Student: On the sigma factor SigV from an uncultured Roseburia species, an RNA polymerase subunit, one phenylalanine catches my eye. It is a greasy ring on a helical face crowded with aspartates and glutamates. Here are the two chains we start from.
Target: MDKITNDEFADYASAYQTGLYHLAYAILNNEADAQDAVSEALTKAFEHRNDLRDRTKFRPWIMKIVMSVAKTMLRKRKRSILTEDIDLLQSGSVTETKYSDLLDMVMTLEPKFRIVVILYYYESFSTVEISEIMKIPEGTVRSRLTRAREKLRHMIEL
Starting binder: MKTKEELIDEALQFLGRWLSRIAEEAAEDERRNGDPDSRPRFAFMFRQAFRVGERLIRRILRQ

A model of the two together, with the target as the first chain:
């Protein structure tokens, strides 16, 4: 019945752009690529804004788009840098990072743990919503969160 | 079916409102505390909005 208005979309874009960036960065571990993924995702979301049947699902919907865009970019990057390790790119970008407490620790986790932590704790999604966004069973989301918490706790205690 | 002109107008309206909301938040943040760490965040948010606007216009013009 009611389509998303341009005003409503602008509110969503403003509210969610930082979170979209954090999720894209968790996948791509590269500032320029993460910014590009968010730009592409918001562009696609605006173009397809009337495809969304349930407006309460906007946040998981847009998160799915940025994940899809970021995974495509990662696949293309993997093809371009088969002789270079993604970990090498990661290490190159960390040397000038100012300490931000918990986020820096989260970025040391494997991608599958980083993503669930960001979605659950930073973006406040439920495990059901994360299951839909990541296209994995809810039980897998719960187990990844448990393992991620354990890994983070060990880092803090050491 | 929408014309290119209508699509461009929608994109510009969306961008204008998005930029206004970022500006409102930046002004409120400056009144509250003027935190130097928040200025780069707002610069990032403005830059992202302009990039999206540019992408949208380019894709409409290529249709």
């Amino acid at each position: 019945m009611d389509k998303i208005t341009n005003d409503e979309f602008a509110d969503y874009a403003s509210a969610y752009q930082t979170g979209l960036y954090h999720l894209a960065y968790a996948i791509l571990n590269n500032e320029a690529d993460a910014q590009d993924a968010v730009s592409e995702a918001l562009t696609k979301a605006f173009e397809h804004r009337n495809d969304l049947r349930d407006r309460t699902k906007f946040r998981p919907w847009i998160m799915k788009i940025v994940m899809s865009v970021a995974k495509t970019m990662l696949r293309k990057r993997k093809r371009s840098i088969l002789t270079e390790d993604i970990d090498l790119l990661q290490s190159g970008s960390v040397t000038e990072t100012k300490y931000s407490d918990l986020l820096d620790m989260v970025m040391t986790l494997e991608p599958k743990f980083r993503i669930v932590v960001i979605l659950y704790y930073y973006e406040s999604f439920s495990t059901v919503e994360i299951s839909e966004i990541m296209k994995i069973p809810e039980g897998t989301v719960r187990s990844r969160l448990t393992r991620a918490r354990e890994k983070l706790r060990h880092m803090i205690e050491l | 079916m929408k014309t290119k002109e209508e699509l461009i107008d929608e994109a510009l309206q969306f961008l204008g409102r998005w930029l206004s909301r970022i500006a409102e938040e930046a002004a409120e943040d400056e009144r509250r505390n003027g935190d130097p760490d928040s200025r780069p965040r707002f610069a990032f948010m403005f830059r992202q909005a302009f990039r999206v606007g540019e992408r949208l216009i380019r894709r409409i013009l290529r249709q």

Tutor: That ring is the target's Phe46. Near it lie more nonpolar surface, at Phe9, Ala10 and Ala13, and many acids, including Asp7, Asp11, Asp36, Glu40 and Glu47. A binder has to satisfy both characters. Keep in mind that every structure and binding effect we discuss is calculated; none comes from an experiment.

Student: Step 1 is W18Y+R55K, one mutation in each binder helix. What did Trp18 and Arg55 touch?

Tutor: Nothing we can name, because the starting design has no docked arrangement the prediction trusts. The variant scores about level with the parent, so the parent stays. It has no trusted pose either, so the contacts cannot explain the tie. Both swaps are mild: one aromatic for another, one positive charge for another.

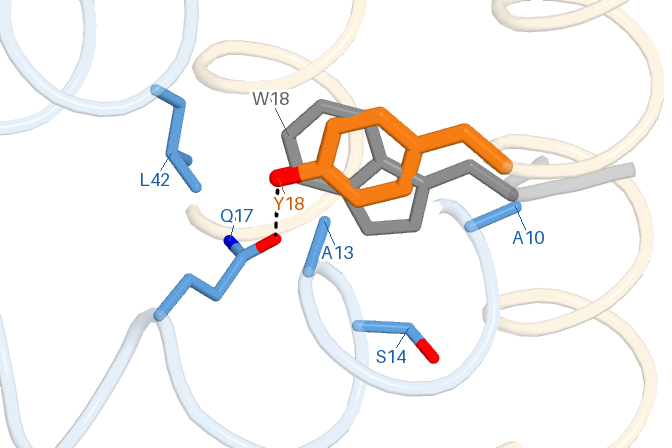
Close-up of W18Y, old side chain gray and new one orange, with target residues Ala10, Ala13, Ser14, Gln17 and Leu42 in blue. Here and below, any dashes link polar atoms that lie close in one sampled model; the description keeps to bonds found in a majority of the models.

Student: Step 2 is I22V+R55F. Ile22 is in helix 1, Arg55 in helix 2.

Tutor: Their old contacts are still unreadable. This time computed binding goes down, and the parent stays. The new side chains have no reliable contacts. R55F removes a positive charge facing an acid-rich target, which may hurt, but I22V came along with it.

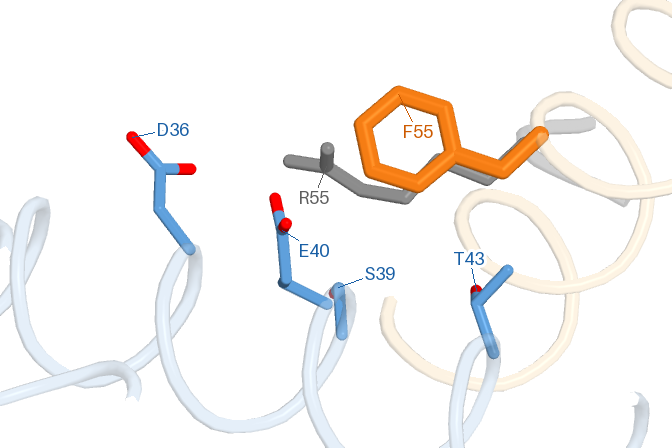
Close-up of R55F, with target residues Asp36, Ser39, Glu40 and Thr43.

Student: Step 3 is E10L+R59E: Glu10 in helix 1 loses its charge, and Arg59 in helix 2 has its charge reversed.

Tutor: Again there is no dependable picture of what either residue touched. The pair scores below the parent and is dropped, with no trustworthy pose of its own. A new negative charge near so many target acids is a plausible culprit, though the two mutations are not separated.

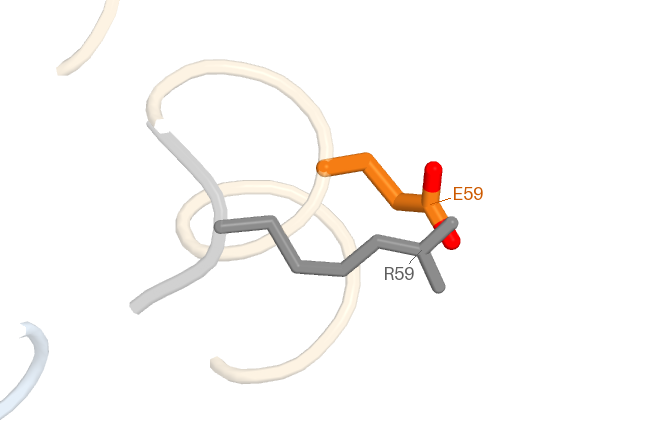
Close-up of R59E, with the old binder laid onto the new pose and no target residue close enough to be drawn.

Student: Step 4 is a single mutation, Q48L, in helix 2. What does a polar glutamine do there, and what would leucine do?

Tutor: Gln48's role is unknown, for the same reason as before. With leucine, computed binding goes up, and Q48L becomes the parent. The prediction now settles on a pose, in which Leu48 lies against the target's Gln17, Val38 and Ser39. A nonpolar side chain probably suits Val38 better than glutamine did. Since nothing else changed, the gain belongs to this mutation.

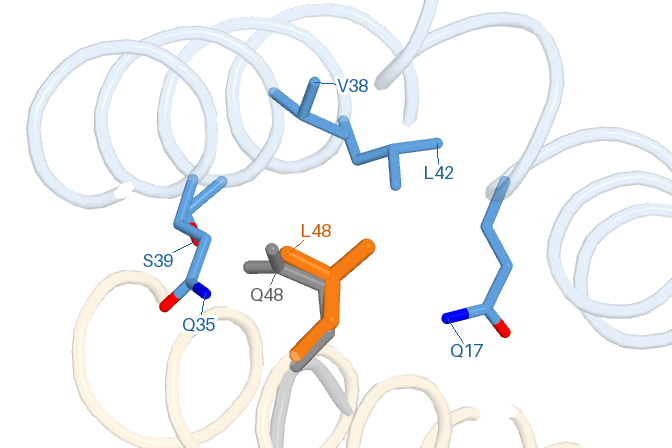
Close-up of Q48L, with target residues Gln17, Gln35, Val38, Ser39 and Leu42.

Student: Now we can read contacts. Step 5 is E25R+L48F+V52M.

Tutor: In the parent, Glu25 only grazes the target's Ser14. Leu48 covers Gln17, Val38 and Ser39, and Val52 sits against Ser39 and Leu42. The triple mutant scores far below the parent, which stays, and the confident pose is gone. Phe48 and Met52 are both larger than what they replace, so crowding is a fair guess, but no single mutation can be blamed.

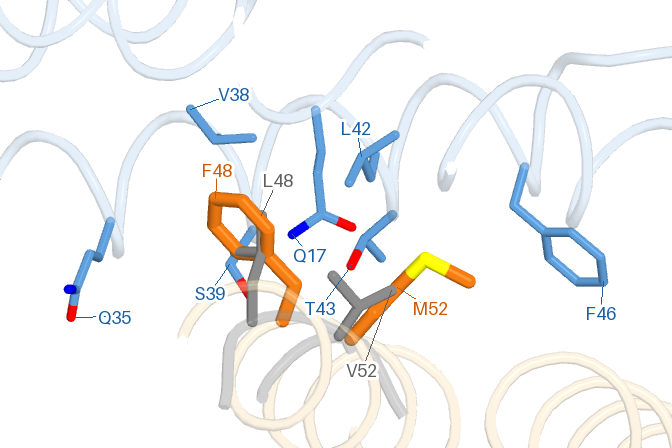
Close-up of L48F and V52M, with target residues Gln17, Gln35, Val38, Ser39, Leu42, Thr43 and Phe46.

Student: Step 6 is F14Y+R17K+L56A. That seems to reach my phenylalanine.

Tutor: It does, from two sides. Phe14 nestles among the target's Phe9, Ala10, Ala13 and Phe46, while Leu56 touches Thr43, Phe46 and Glu47. Arg17 forms a salt bridge with Asp11 and also contacts Asp7 and Ala10. Computed binding drops steeply, so the parent stands, and no new contacts can be read. L56A trims nonpolar bulk beside Phe46 and F14Y adds a polar group there. Either could contribute.

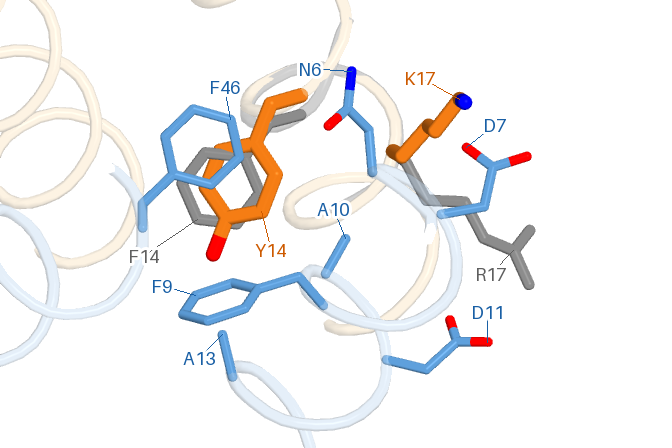
Close-up of F14Y and R17K, laid onto the earlier design's pose, with target residues Asn6, Asp7, Phe9, Ala10, Asp11, Ala13 and Phe46.

Student: Step 7 is P40L+R51F+R59V, all in helix 2.

Tutor: Pro40 has no steady contact with the target. Arg51 hydrogen-bonds to Gln35 and pairs with Asp36. Arg59 bridges to Glu40 and Glu47 and rests on Thr43. The variant lands far below the parent and is set aside, its pose no longer trusted. Two positive charges that faced target acids have gone, which probably matters, though their shares cannot be told apart.

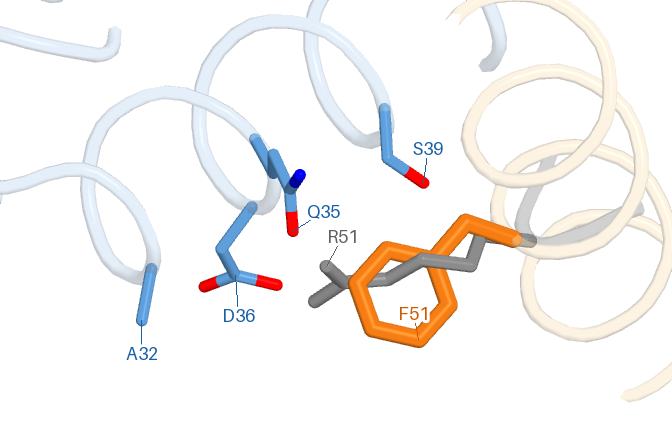
Close-up of R51F, with target residues Ala32, Gln35, Asp36 and Ser39.

Student: Step 8 is W18I+R41Q. Trp18 was swapped once before, when we had no pose to read.

Tutor: Now we do. Trp18 spreads over the target's Ala10, Ala13, Ser14, Gln17 and Leu42, and hydrogen-bonds to Gln17. Arg41 makes only a marginal contact with Thr18. Computed binding goes down a long way, the parent remains, and the pose dissolves. Isoleucine is smaller and cannot hydrogen-bond through its side chain, so W18I is the likelier cause, but R41Q was not tested apart.

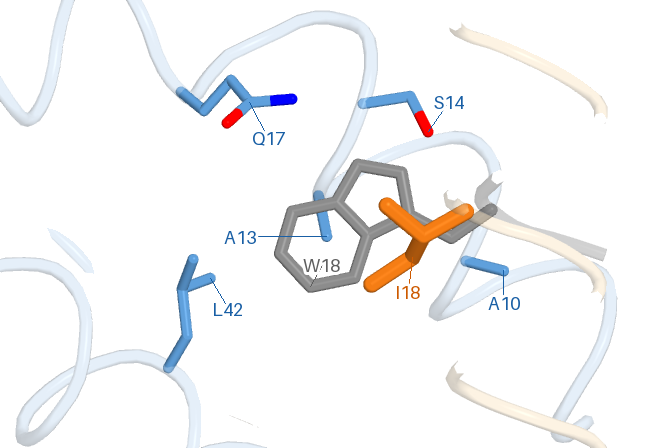
Close-up of W18I, with target residues Ala10, Ala13, Ser14, Gln17 and Leu42.

Student: Step 9 is M45K+R55K, which brings lysine to two places in helix 2.

Tutor: Met45 contacts the target's Gln17, with a hydrogen bond from the binder's own backbone. Arg55 pairs with Asp36 and Glu40 and lies along Ser39, Glu40 and Thr43. The double mutant scores above the parent and replaces it. Lys45 keeps the same contacts, backbone bond included. Lys55 keeps its bridge to Glu40, loses the one to Asp36, and gains a hydrogen bond to Ser39. These contacts don't clearly explain the gain; an extra positive charge near an acidic target may help.

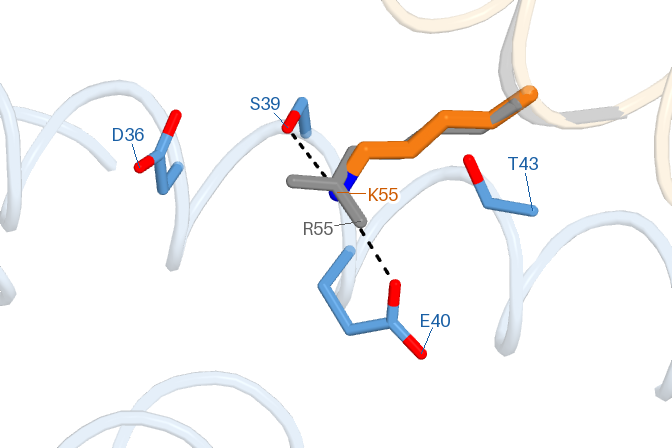
Close-up of R55K, with target residues Asp36, Ser39, Glu40 and Thr43.

Student: Step 10 is F44I+L56V, two nonpolar-for-nonpolar swaps.

Tutor: Phe44 sits on the target's Tyr21 and Gln35, and Leu56 on Thr43, Phe46 and Glu47. The result is far below the parent, which is kept, and there is no reliable pose to inspect. Both replacements are nonpolar but smaller, so lost contact area is a reasonable inference for the pair.

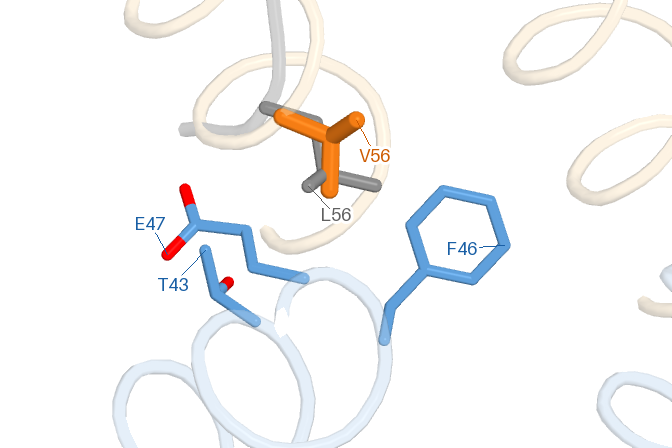
Close-up of L56V, with target residues Thr43, Phe46 and Glu47.

Student: Step 11 is F14L+F44Y. One ring is removed, the other gains a hydroxyl.

Tutor: Phe14 still fills the space around Phe9, Ala10, Ala13 and Phe46, and Phe44 still meets Tyr21 and Gln35. Computed binding falls heavily, the parent holds, and the docked arrangement is lost. Leucine is smaller than phenylalanine and tyrosine more polar. Which change did the damage is open.

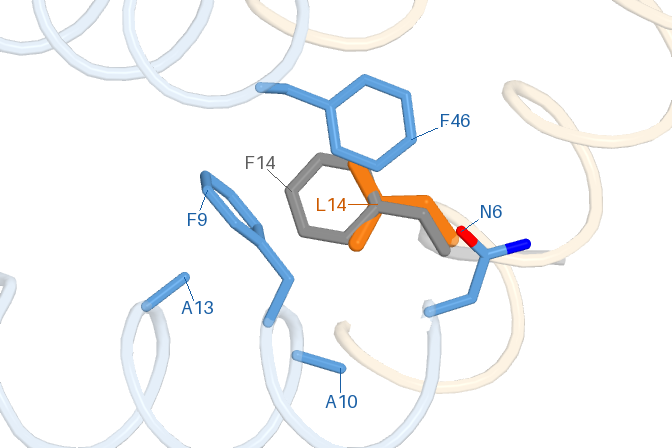
Close-up of F14L, with target residues Asn6, Phe9, Ala10, Ala13 and Phe46.

Student: Step 12 is D35S+P36E+R58E: one loop position and two in helix 2.

Tutor: None of the three old residues holds a steady contact with the target. Even so, the variant scores above the parent and takes its place. The new residues don't touch the target steadily either, and Lys55 even loses its hydrogen bond to Ser39. The contacts don't explain this gain.

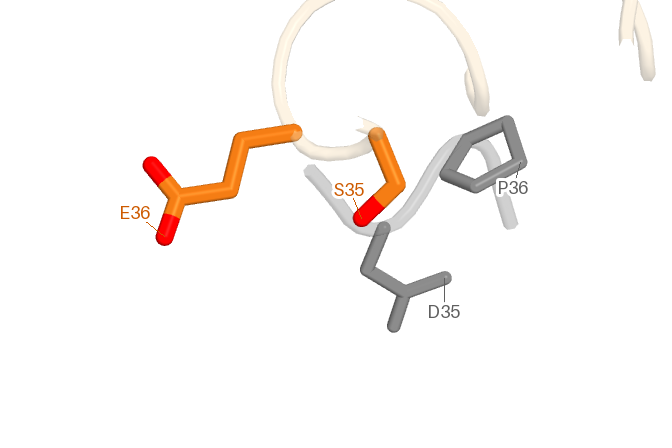
Close-up of D35S and P36E, with no target residue close enough to be drawn.

Student: Step 13 is R21H+K55N+L56A.

Tutor: Arg21 pairs with the target's Asp11 and touches Ser14. Lys55 bridges to Glu40 and lies on Ser39 and Thr43, while Leu56 covers Thr43, Phe46 and Glu47. The triple mutant falls far short of the parent, which stays, and no trusted contacts remain. K55N gives up a positive charge and L56A gives up nonpolar bulk. Both losses fit the drop, but neither is isolated.

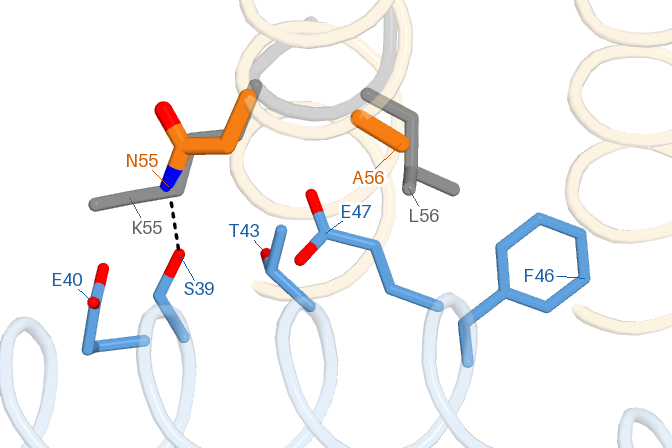
Close-up of K55N and L56A, with target residues Ser39, Glu40, Thr43, Phe46 and Glu47.

Student: Step 14 is E10D+I22L+P40R. Glu10 would keep its charge but get shorter.

Tutor: Glu10 pairs with Arg49, a basic residue on this mostly acidic face. Ile22 just reaches Ser14 and Gln17, and Pro40 has no steady contact. Computed binding goes up, and this becomes the parent. Asp10 keeps the Arg49 bridge, adds a hydrogen bond to Asn6 and touches Phe46. Nearby, the binder's Gln13 now contacts Asn6 and hydrogen-bonds to Asp7. Leu22 and Arg40 change nothing visible, so the added polar contacts point towards E10D, without proving it.

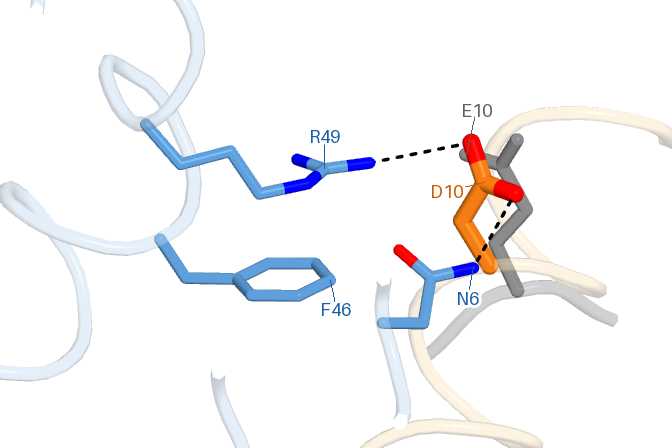
Close-up of E10D, with target residues Asn6, Phe46 and Arg49.

Student: Step 15 is F14H+R59L.

Tutor: Phe14 has its usual neighbors, Phe9, Ala10, Ala13 and Phe46; Arg59 has its bridges to Glu40 and Glu47. The pair scores far below the parent and is discarded, with no dependable pose. Histidine is more polar than phenylalanine, and leucine cannot pair with acids. Both may count.

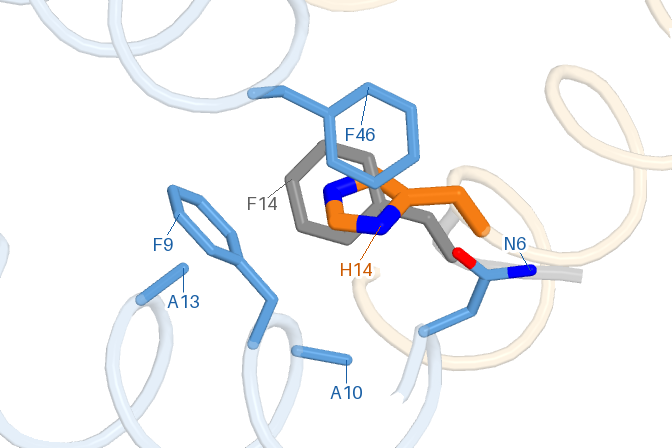
Close-up of F14H, laid onto the earlier design's pose, with target residues Asn6, Phe9, Ala10, Ala13 and Phe46.

Student: Step 16 is D9A+F14M, so position 14 changes again.

Tutor: Asp9 has no steady contact, and Phe14 sits as before. Here computed binding goes up, and the variant becomes the parent. Met14 keeps Phe9, Ala10 and Phe46, gains Asn6 and gives up Ala13, while Asp10 no longer touches Phe46. Methionine is long, flexible and nonpolar, which may be why it can stand in for the ring. D9A's share is unknown.

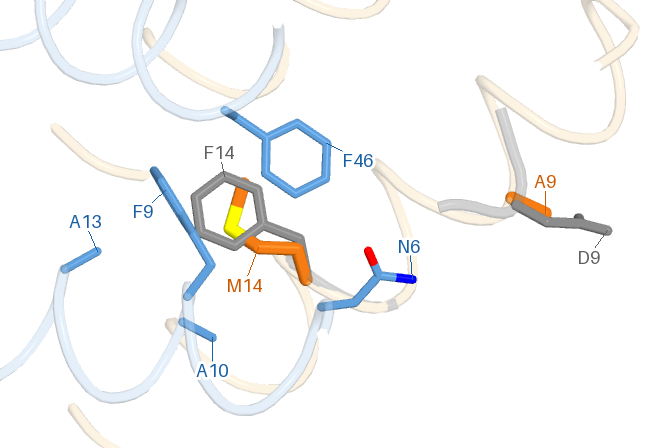
Close-up of F14M and D9A, with target residues Asn6, Phe9, Ala10, Ala13 and Phe46.

Student: So which design finishes on top?

Tutor: The one from step 16, which scores far above the start and has a confident predicted interface.
Final binder: MKTKEELIADALQMLGRWLSRLAEEAAEDERRNGSEDSRRRFAFKFRLAFRVGEKLIERILRQ

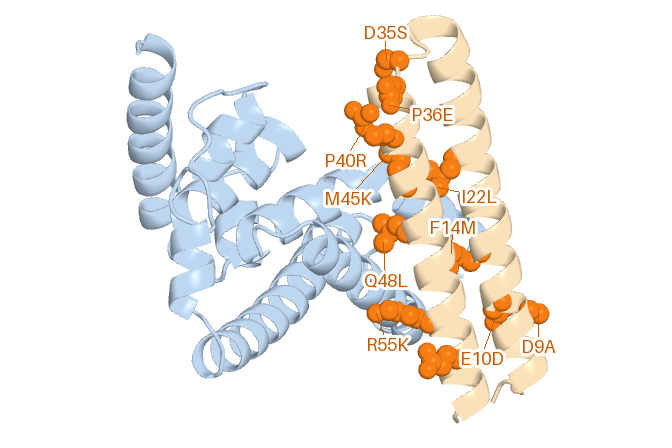
The whole final complex, target pale blue and binder pale orange, with side chains that differ from the start as orange spheres.

Student: What does this target want from a binder, then?

Tutor: The predictions favor a nonpolar core ringed by positive charge. Around Phe46, they favor leucine at binder position 56 and phenylalanine or methionine at 14; tyrosine, leucine and histidine at 14 all appeared in losing combinations. Leucine at 48 is the best-supported choice, tested alone. Tryptophan at 18, phenylalanine at 44 and valine at 52 look worth keeping, though their replacements were always tested in company.

For the acids, keep arginine at 17, 21, 51 and 59, and lysine at 55, where arginine also held a pose. They face Asp11, Asp36, Glu40 and Glu47. Neutral or acidic replacements at 51, 55 and 59 came only in losing sets. Near Arg49 the preference flips: aspartate at 10 suits it, while the binder's Lys2 sits close by with the same charge, a possible place to improve.

What to avoid is shrinking the nonpolar contacts, putting polar groups among them, or stripping positive charge from the acidic side. And stay modest about positions such as 35, 36 and 58, where a gain came without any contact to explain it.